Designing a minibinder against dihydroneopterin aldolase

The target is dihydroneopterin aldolase from an Elusimicrobiota bacterium.

Target sequence: MDAINVIGIELWLKLGCTPAERAFPQRVELDVRLEGDWAAAGRWDDLARSVDYAAVTAGLRRLLEKKPRRLLETVAEDAARWVLKRTPARAVGIKARKRALPGIRFAEVEIYRAAAR

Starting binder sequence: DEEEERIIEELFEQARRFAEQFEESGIDVFSPPIQEMLERDLFKGLAEEGLLTPEVRERARRFLRELMEERREARR

Predicted starting complex, target first:
């Protein structure tokens, strides 16, 4: 299925399992894969049939920077749910990654969710 | 006690990690607004743990001063 990819959305999230970890924002990068029937938007040069990725980015920033979360998995789930509710995407892929331990560049969660009927 | 000390040191480490990530992202951590934010968030974290005594406040300010000096030297 055709996809629109928004790659490298930089967020600053209060995230972690302990209060100290959540005291300061951490840099999280998000990749959003929006699967859908984008052929009509491309054929007719029609933004209304596509996705405004500036609006998606702004909406995810408001949603995710609003409150602390413990798990990166929860960040990904909340992002996926928001995208499916606010866009015509038939399915969404989320990759969320943050700085990991020394010797590991990132820890990354990857999920895939399809829209309900 | 040892539990309290561990919490203080963890908060200091998290402040260090935050400053590093901001700097890696191209944000000027030496600007007054960023330094004020860093101090405010550190004090808030300590206060939420019940650890923000006058002694710990002074210790946290010293830590932040030393952190900024380390980051300036690293930029050279």
């Amino acid at each position: 299925m055709d996809a629109i990819n928004v790659i490298g959305i930089e967020l600053w999230l209060k995230l972690g399992c302990t209060p100290a970890e959540r005291a300061f924002p951490q840099r999280v990068e998000l990749d959003v894969r929006l699967e859908g029937d984008w052929a009509a938007a491309g054929r007719w040069d029609d933004l209304a049939r596509s996705v405004d990725y500036a609006a998606v980015t702004a909406g995810l920033r408001r949603l995710l920077e609003k409150k602390p979360r413990r798990l990166l998995e929860t960040v990904a789930e909340d992002a996926a749910r928001w995208v499916l509710k606010r866009t015509p995407a038939r399915a969404v892929g989320i990759k969320a990654r943050k700085r990991a331990l020394p010797g590991i560049r990132f820890a990354e969660v990857e999920i895939y969710r399809a829209a309900a009927r | 006690d040892e539990e309290e000390e561990r919490i203080i040191e963890e908060l200091f480490e998290q402040a260090r990690r935050f400053a590093e990530q901001f700097e890696e992202s191209g944000i000027d951590v030496f600007s007054p607004p960023i330094q004020e934010m860093l101090e405010r968030d550190l004090f808030k974290g300590l206060a939420e743990e019940g650890l923000l005594t006058p002694e710990v406040r002074e210790r946290a300010r010293r830590f932040l001063r030393e952190l900024m000096e380390e980051r300036r030297e690293a930029r050279r």

All structures and effects on binding described here are computed predictions, not measurements.

1. Problem: Binder Val29 lies in a loop and has no steady contact with the target. What does Val29Ile do? Solution: Predicted binding is essentially unchanged, so the starting design stays. Ile29 also makes no steady contact, which probably leaves its extra carbon with nothing to bind.

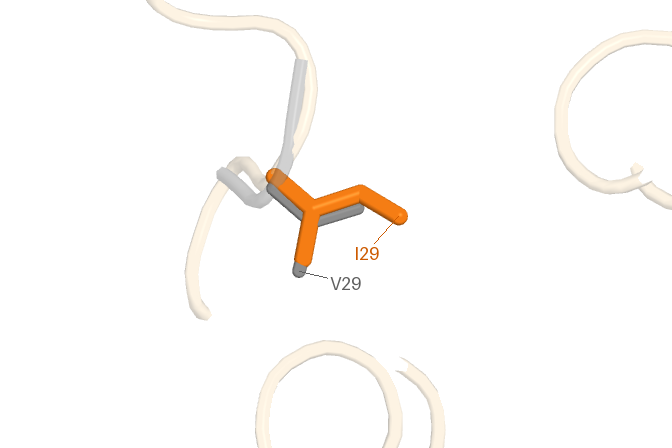
Val29Ile, with the old side chain gray and the new one orange; target residues, blue in these close-ups, are too distant to appear. Here and below, any dashes link polar atoms that lie close in one sampled model; the description keeps to bonds found in a majority of the models.

2. Problem: Asp41, in the binder's second helix, lies against target Phe24. How does Asp41Leu fare? Solution: Predicted binding is improved, and the change is kept. Leu41 touches the same ring, and a hydrocarbon side chain likely suits it better than a carboxylate, which is costly to shield from water.

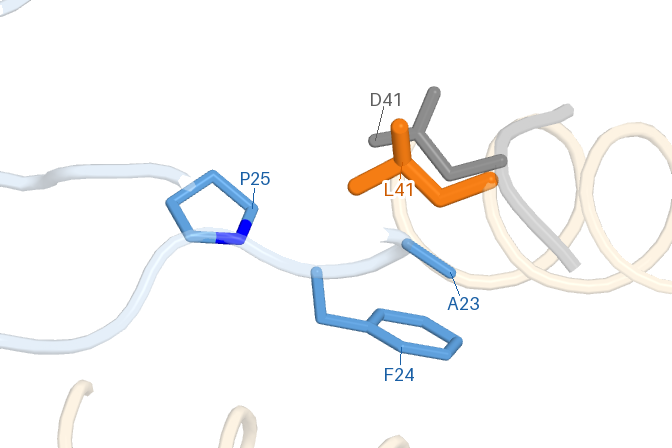
Asp41Leu with target Ala23, Phe24 and Pro25.

3. Problem: In the binder's first helix, Glu10 hydrogen-bonds to target Thr18 and touches Ala20, Gln14 meets target Ala20, Glu21 and Phe24, and Phe22 rests on target Trp12. What follows from Glu10Asn + Gln14His + Phe22Lys? Solution: Predicted binding is reduced, and the variant is dropped. His14 and Lys22 keep their partners, but Asn10 loses the hydrogen bond, as does binder Arg17 with the backbone of target Arg99. Those losses, or a charge beside Trp12, may be responsible.

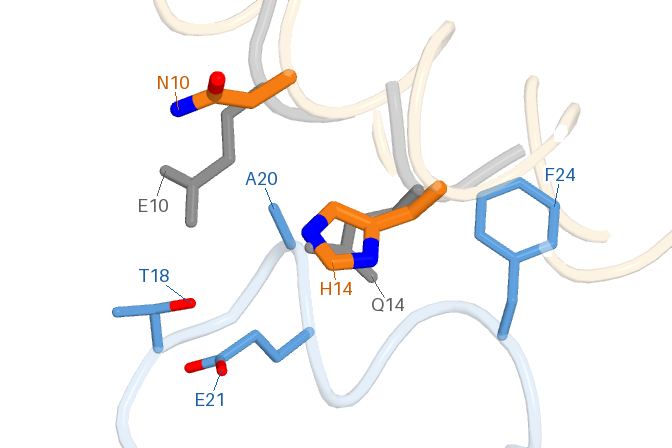
Gln14His and Glu10Asn with target Thr18, Ala20, Glu21 and Phe24.

4. Problem: With binder Gln14 still on target Ala20, Glu21 and Phe24, and Phe22 on target Trp12, what does Gln14His + Phe22Leu do? Solution: This pair improves predicted binding and is carried forward. Both residues keep the same partners, so the contacts alone do not explain the gain. Leucine may fit against Trp12 more comfortably while keeping that spot nonpolar.

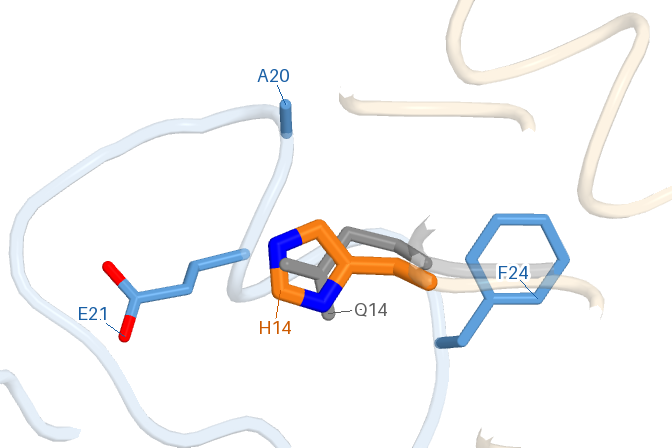
Gln14His with target Ala20, Glu21 and Phe24.

5. Problem: Binder Glu10 bonds to target Thr18 but sits near the like-charged target Glu21, while binder Glu20 forms a salt bridge with target Arg99. What comes of Glu10Ile + Glu20Asp? Solution: Predicted binding is about the same, and neither change is kept. Ile10 lies against target Ala20 and Glu21. Asp20 hardly reaches Arg99, but binder Glu24 takes over the bridge, so losses and gains may cancel.

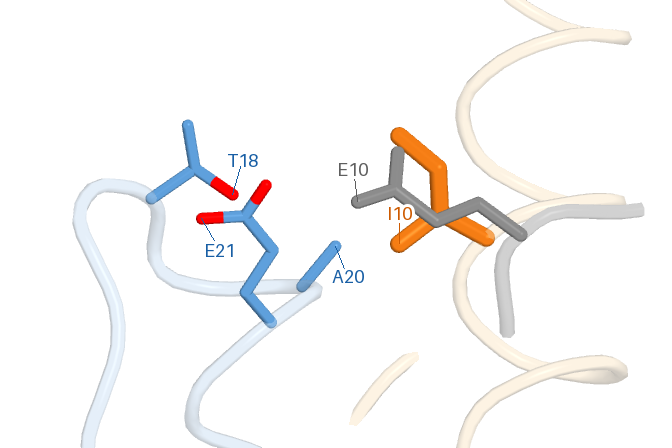
Glu10Ile with target Thr18, Ala20 and Glu21.

6. Problem: Binder His14 touches target Ala20, Glu21 and Phe24. What happens on reverting it with His14Gln? Solution: Predicted binding is effectively unchanged, and His14 stays. Gln14 still meets Glu21 and Phe24, and binder Glu24 gains a bridge to target Arg99. The two residues seem interchangeable, which points to Phe22Leu as the likelier source of variant 4's gain.

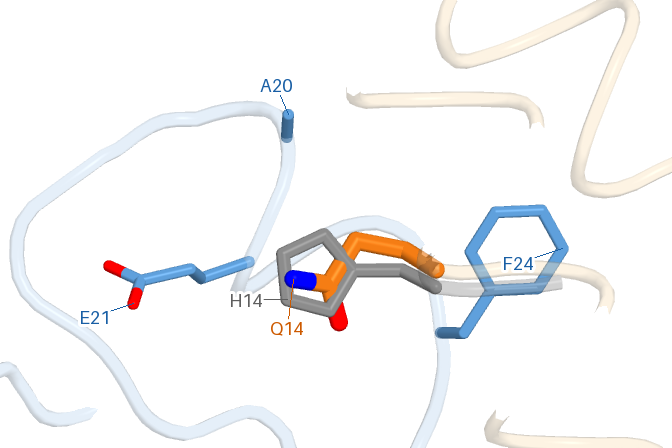
His14Gln with target Ala20, Glu21 and Phe24.

7. Problem: Binder Glu20 pairs with target Arg99, Leu22 rests on target Trp12, and Glu49, in the second helix, grazes target Pro19 and Ala20. How does Glu20Lys + Leu22His + Glu49Val fare? Solution: Predicted binding is sharply reduced, and the variant is discarded. The complex cannot be modelled reliably, so its contacts are unknown. A positive charge facing Arg99 and a polar ring beside Trp12 are both plausible causes.

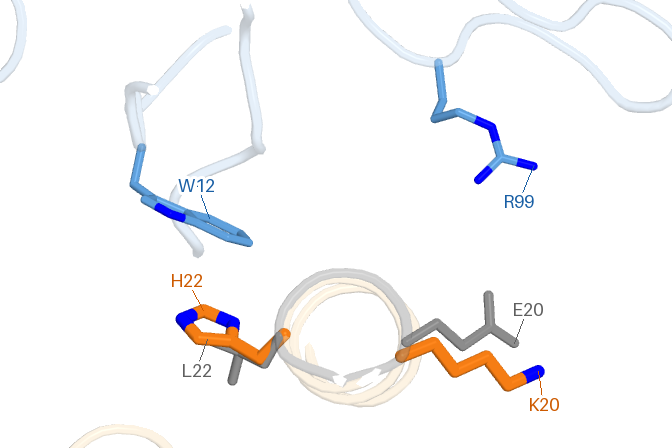
Leu22His and Glu20Lys with target Trp12 and Arg99.

8. Problem: Binder Glu10 reaches target Thr18 and Ala20, and Leu42, in the second helix, touches target Phe24. What does Glu10Asp + Leu42Phe do? Solution: It reduces predicted binding and is set aside. The shorter Asp10 loses the hydrogen bond and only brushes Ala20, while Phe42 stays on Phe24. Either poorer reach or crowding by the rigid new ring could explain the result.

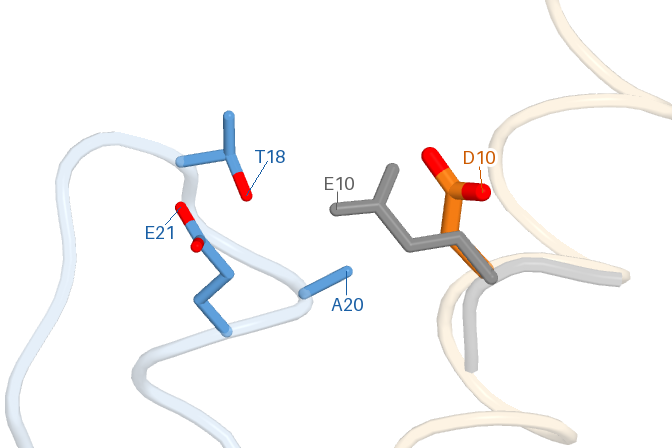
Glu10Asp with target Thr18, Ala20 and Glu21.

9. Problem: Binder Glu4, early in the first helix, has no steady target contact, and Leu42 lies on target Phe24. What follows from Glu4Ala + Leu42Met? Solution: Predicted binding is improved, making this the best design so far. Ala4 has no steady contact either, and Met42 stays on Phe24, though binder His14 leaves that ring. Flexible methionine may fit better, or alanine may steady the helix; the variant cannot separate the two.

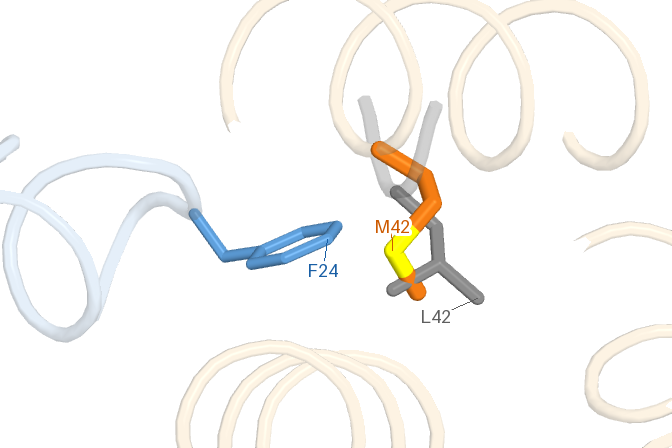
Leu42Met with target Phe24.

10. Problem: In the binder's second helix, Leu38 skims target Phe24, and Glu49 skims target Pro19 and Ala20. What is the effect of Leu38Lys + Glu49Arg? Solution: Predicted binding is reduced, so neither is adopted. Lys38 remains marginal and Arg49 settles against Pro19, so the contacts offer little explanation. A charge near the nonpolar cluster around Phe24 may be unfavorable.

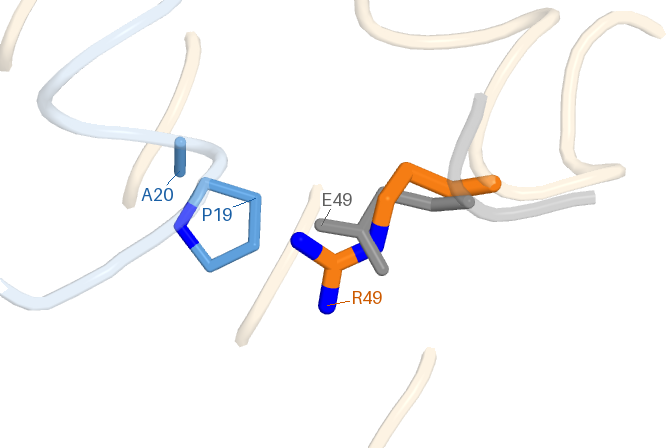
Glu49Arg with target Pro19 and Ala20.

11. Problem: Binder Ile7 lightly touches target Ala20. Binder Gln21 lies against target Trp12, Arg27 and Arg99 and hydrogen-bonds to the Arg27 backbone. How does Ile7Met + Gln21Asn fare? Solution: A large reduction in predicted binding rules it out. Met7 has no steady contact, Asn21 retains only Trp12, and binder Glu20 loses its bridge to Arg99. Asparagine, one carbon shorter, probably cannot reach the target strand.

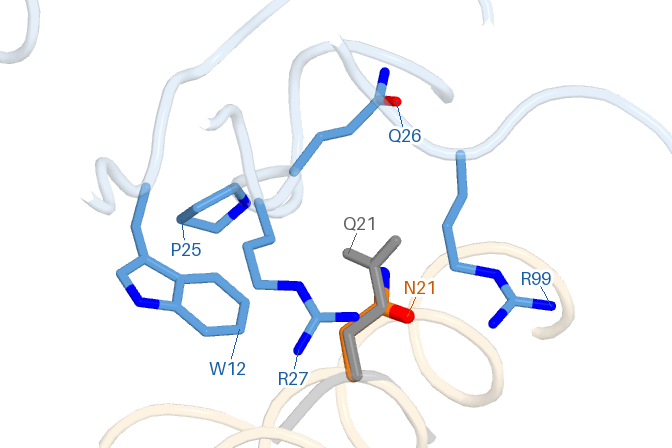
Gln21Asn with target Trp12, Pro25, Gln26, Arg27 and Arg99.

12. Problem: Binder His14 now touches only target Glu21, and Leu41 rests on target Phe24. What does His14Tyr + Leu41Ile do? Solution: Predicted binding is reduced, and the best design so far stands. Tyr14 adds target Ala20 and Ile41 keeps Phe24, but binder Glu10 loses its bond to target Thr18. Tyrosine's bulk may disturb that region, or isoleucine, branched near the backbone, may suit the helix less well.

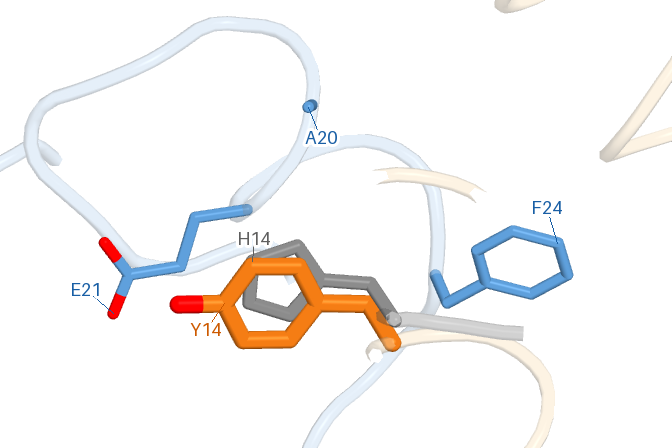
His14Tyr with target Ala20, Glu21 and Phe24.

13. Problem: Binder Arg17 sits near the like-charged target Arg99, and Phe18 touches target Trp12, Phe24 and Pro25. What comes of Arg17Lys + Phe18Met? Solution: Predicted binding is roughly unchanged, and the pair is not kept. Lys17 hydrogen-bonds to target Gln26 and touches Arg99, but nears positive target Lys98. Met18 gives up Trp12, while binder Leu11 and His14 gain Phe24, perhaps compensating.

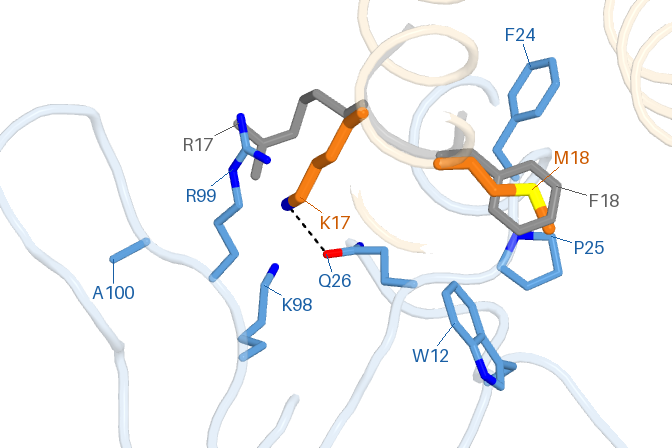
Arg17Lys and Phe18Met with target Trp12, Phe24, Pro25, Gln26, Lys98 and Arg99.

14. Problem: Glu2, at the start of the binder's first helix, has no steady target contact. What does Glu2Ala do? Solution: It leaves predicted binding about the same, so Glu2 remains. Ala2 is likewise off the interface, where this charge seems to matter little.

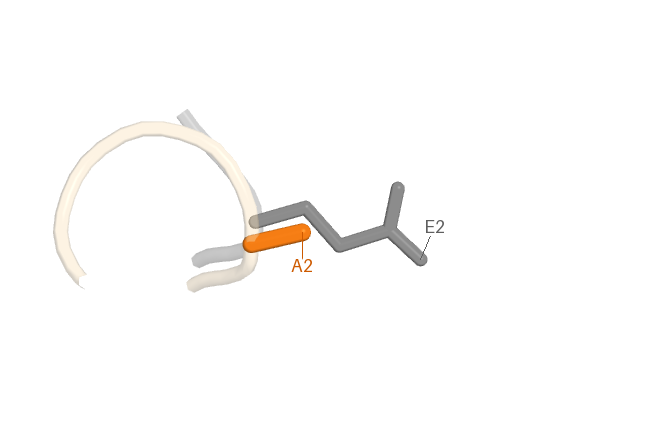
Glu2Ala, with no target residue near enough to draw.

15. Problem: Binder Ala15 and Leu41 both touch target Phe24, and Arg17 lies near target Arg99. How does Ala15Ile + Arg17Lys + Leu41Ile fare? Solution: Predicted binding is greatly reduced, and the variant is dropped. No dependable binding arrangement emerges. Lys17 and Ile41 each appeared earlier without so large a loss, which casts suspicion on Ile15: it may be too bulky for the space beside Phe24.

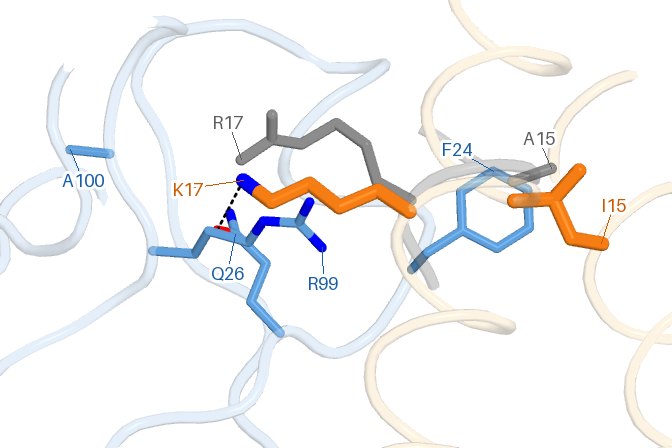
Arg17Lys and Ala15Ile with target Phe24, Gln26, Arg99 and Ala100.

16. Problem: Binder Phe18 touches target Trp12, Phe24 and Pro25, and Glu49 grazes target Pro19 and Ala20. What follows from Phe18Tyr + Glu49Arg? Solution: The pair reduces predicted binding and is not retained. Tyr18 keeps the same neighbors, and Arg49 touches Pro19 and bonds to its backbone, so the contacts do not explain the loss. Tyrosine's hydroxyl may suit this nonpolar patch poorly, though Arg49 also featured in variant 10's decline.

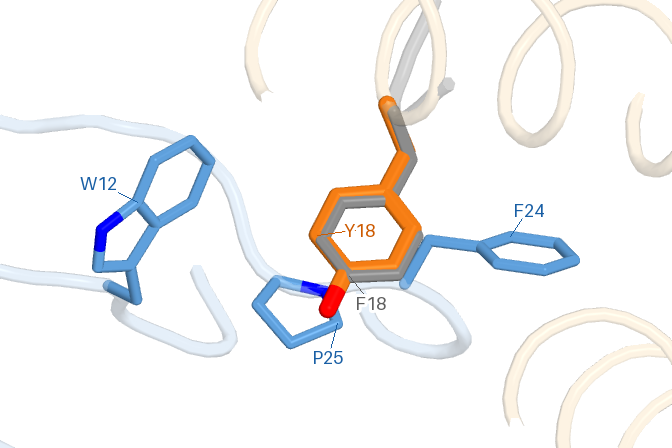
Phe18Tyr with target Trp12, Phe24 and Pro25.

17. Problem: Binder Asp1 and Glu13 have no steady target contact, and Glu24, in the first helix, only brushes target Arg99. What does Asp1Ser + Glu13Val + Glu24Tyr do? Solution: Predicted binding is improved, and all three are carried forward. Ser1 and Val13 stay off the interface, while Tyr24 lies against target Arg27. Binder Arg17 leaves Arg99 and bonds to the backbone of target Glu21 and Phe24. These bonds and the favorable ring-arginine pairing may both help, but no change is isolated.

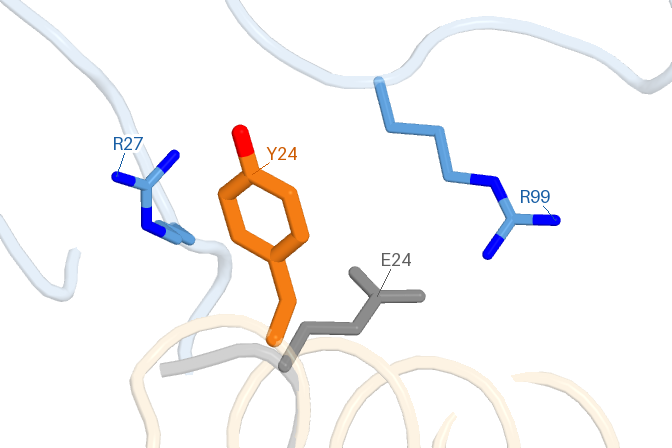
Glu24Tyr with target Arg27 and Arg99.

18. Problem: Binder Ala15 touches target Phe24, and binder Tyr24 rests on target Arg27. What is the effect of Ala15Asp + Tyr24Trp? Solution: Predicted binding is reduced steeply, so the variant is discarded. The binder can no longer be placed with confidence. Aspartate would push a charge against Phe24, again suggesting that position 15 needs a small nonpolar residue, although the larger Trp24 could contribute.

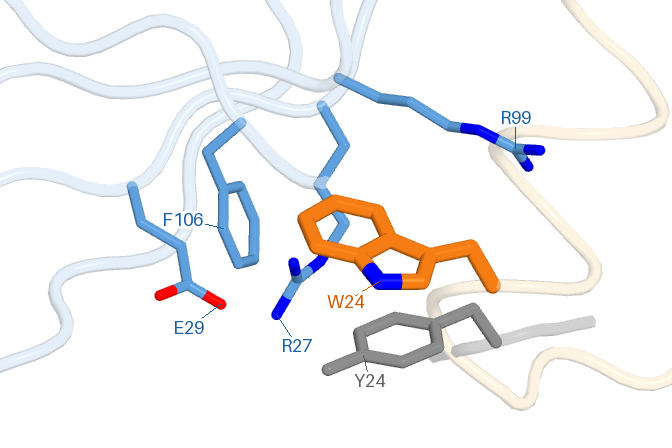
Tyr24Trp with target Arg27, Glu29, Arg99 and Phe106.

19. Problem: Binder Glu10 bonds to target Thr18, and both it and Leu11 touch target Ala20. How does Glu10Asp + Leu11Phe fare? Solution: Predicted binding is much reduced, and neither change is kept. Asp10 holds the Thr18 bond this time, and Phe11 spreads over target Pro19, Ala20 and Ala23. However, binder Arg17 loses its bonds to the backbone of target Glu21, Phe24 and Pro25, perhaps because the larger ring shifts the helix.

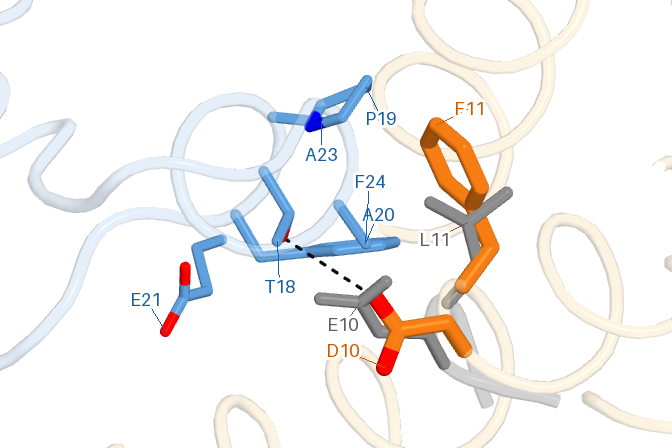
Leu11Phe and Glu10Asp with target Thr18, Pro19, Ala20, Glu21, Ala23 and Phe24.

The best design overall is variant 17, which carries Asp1Ser + Glu4Ala + Glu13Val + Gln14His + Phe22Leu + Glu24Tyr + Asp41Leu + Leu42Met. Its interface is modelled with confidence, and its predicted binding is greatly improved over the start.

Final binder sequence: SEEAERIIEELFVHARRFAEQLEYSGIDVFSPPIQEMLERLMFKGLAEEGLLTPEVRERARRFLRELMEERREARR

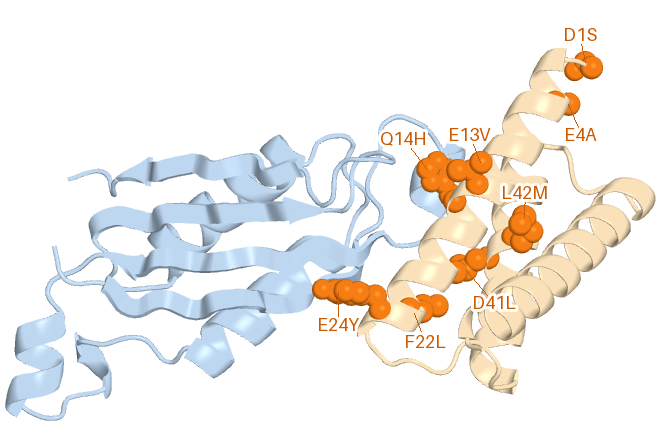
The final complex, with the target pale blue, the binder pale orange and side chains that differ from the start as orange spheres.

Against this target, the predictions favor nonpolar cover for Phe24 and Trp12. Target Phe24 is met by a small Ala15, with Phe18, Leu41 and Met42; leucine over aspartate at 41 is the one gain traced to a single change. Target Trp12 is met by binder Phe18, Gln21 and Leu22, and target Ala20 by a moderately sized Leu11.

Around this core, the predictions favor polar side chains with enough reach. Binder Gln21 bonds to the backbone of target Arg27, and binder Arg17 to the backbone of target Glu21, Phe24 and Pro25. Binder Ser25 bonds to target Glu10 and Arg27, and the ring of binder Tyr24 rests on that arginine. Binder Glu10 and Glu20 pair with target Thr18 and Arg99 respectively, though both pairings appear replaceable. Position 14 accepts histidine or glutamine.

The predictions argue against bulk or charge at binder position 15, a shorter side chain at 21, a large ring at 11, lysine at 20, polar residues at 22, isoleucine at 41 and arginine at 49. Each was tried only alongside other changes, so these warnings are inferences.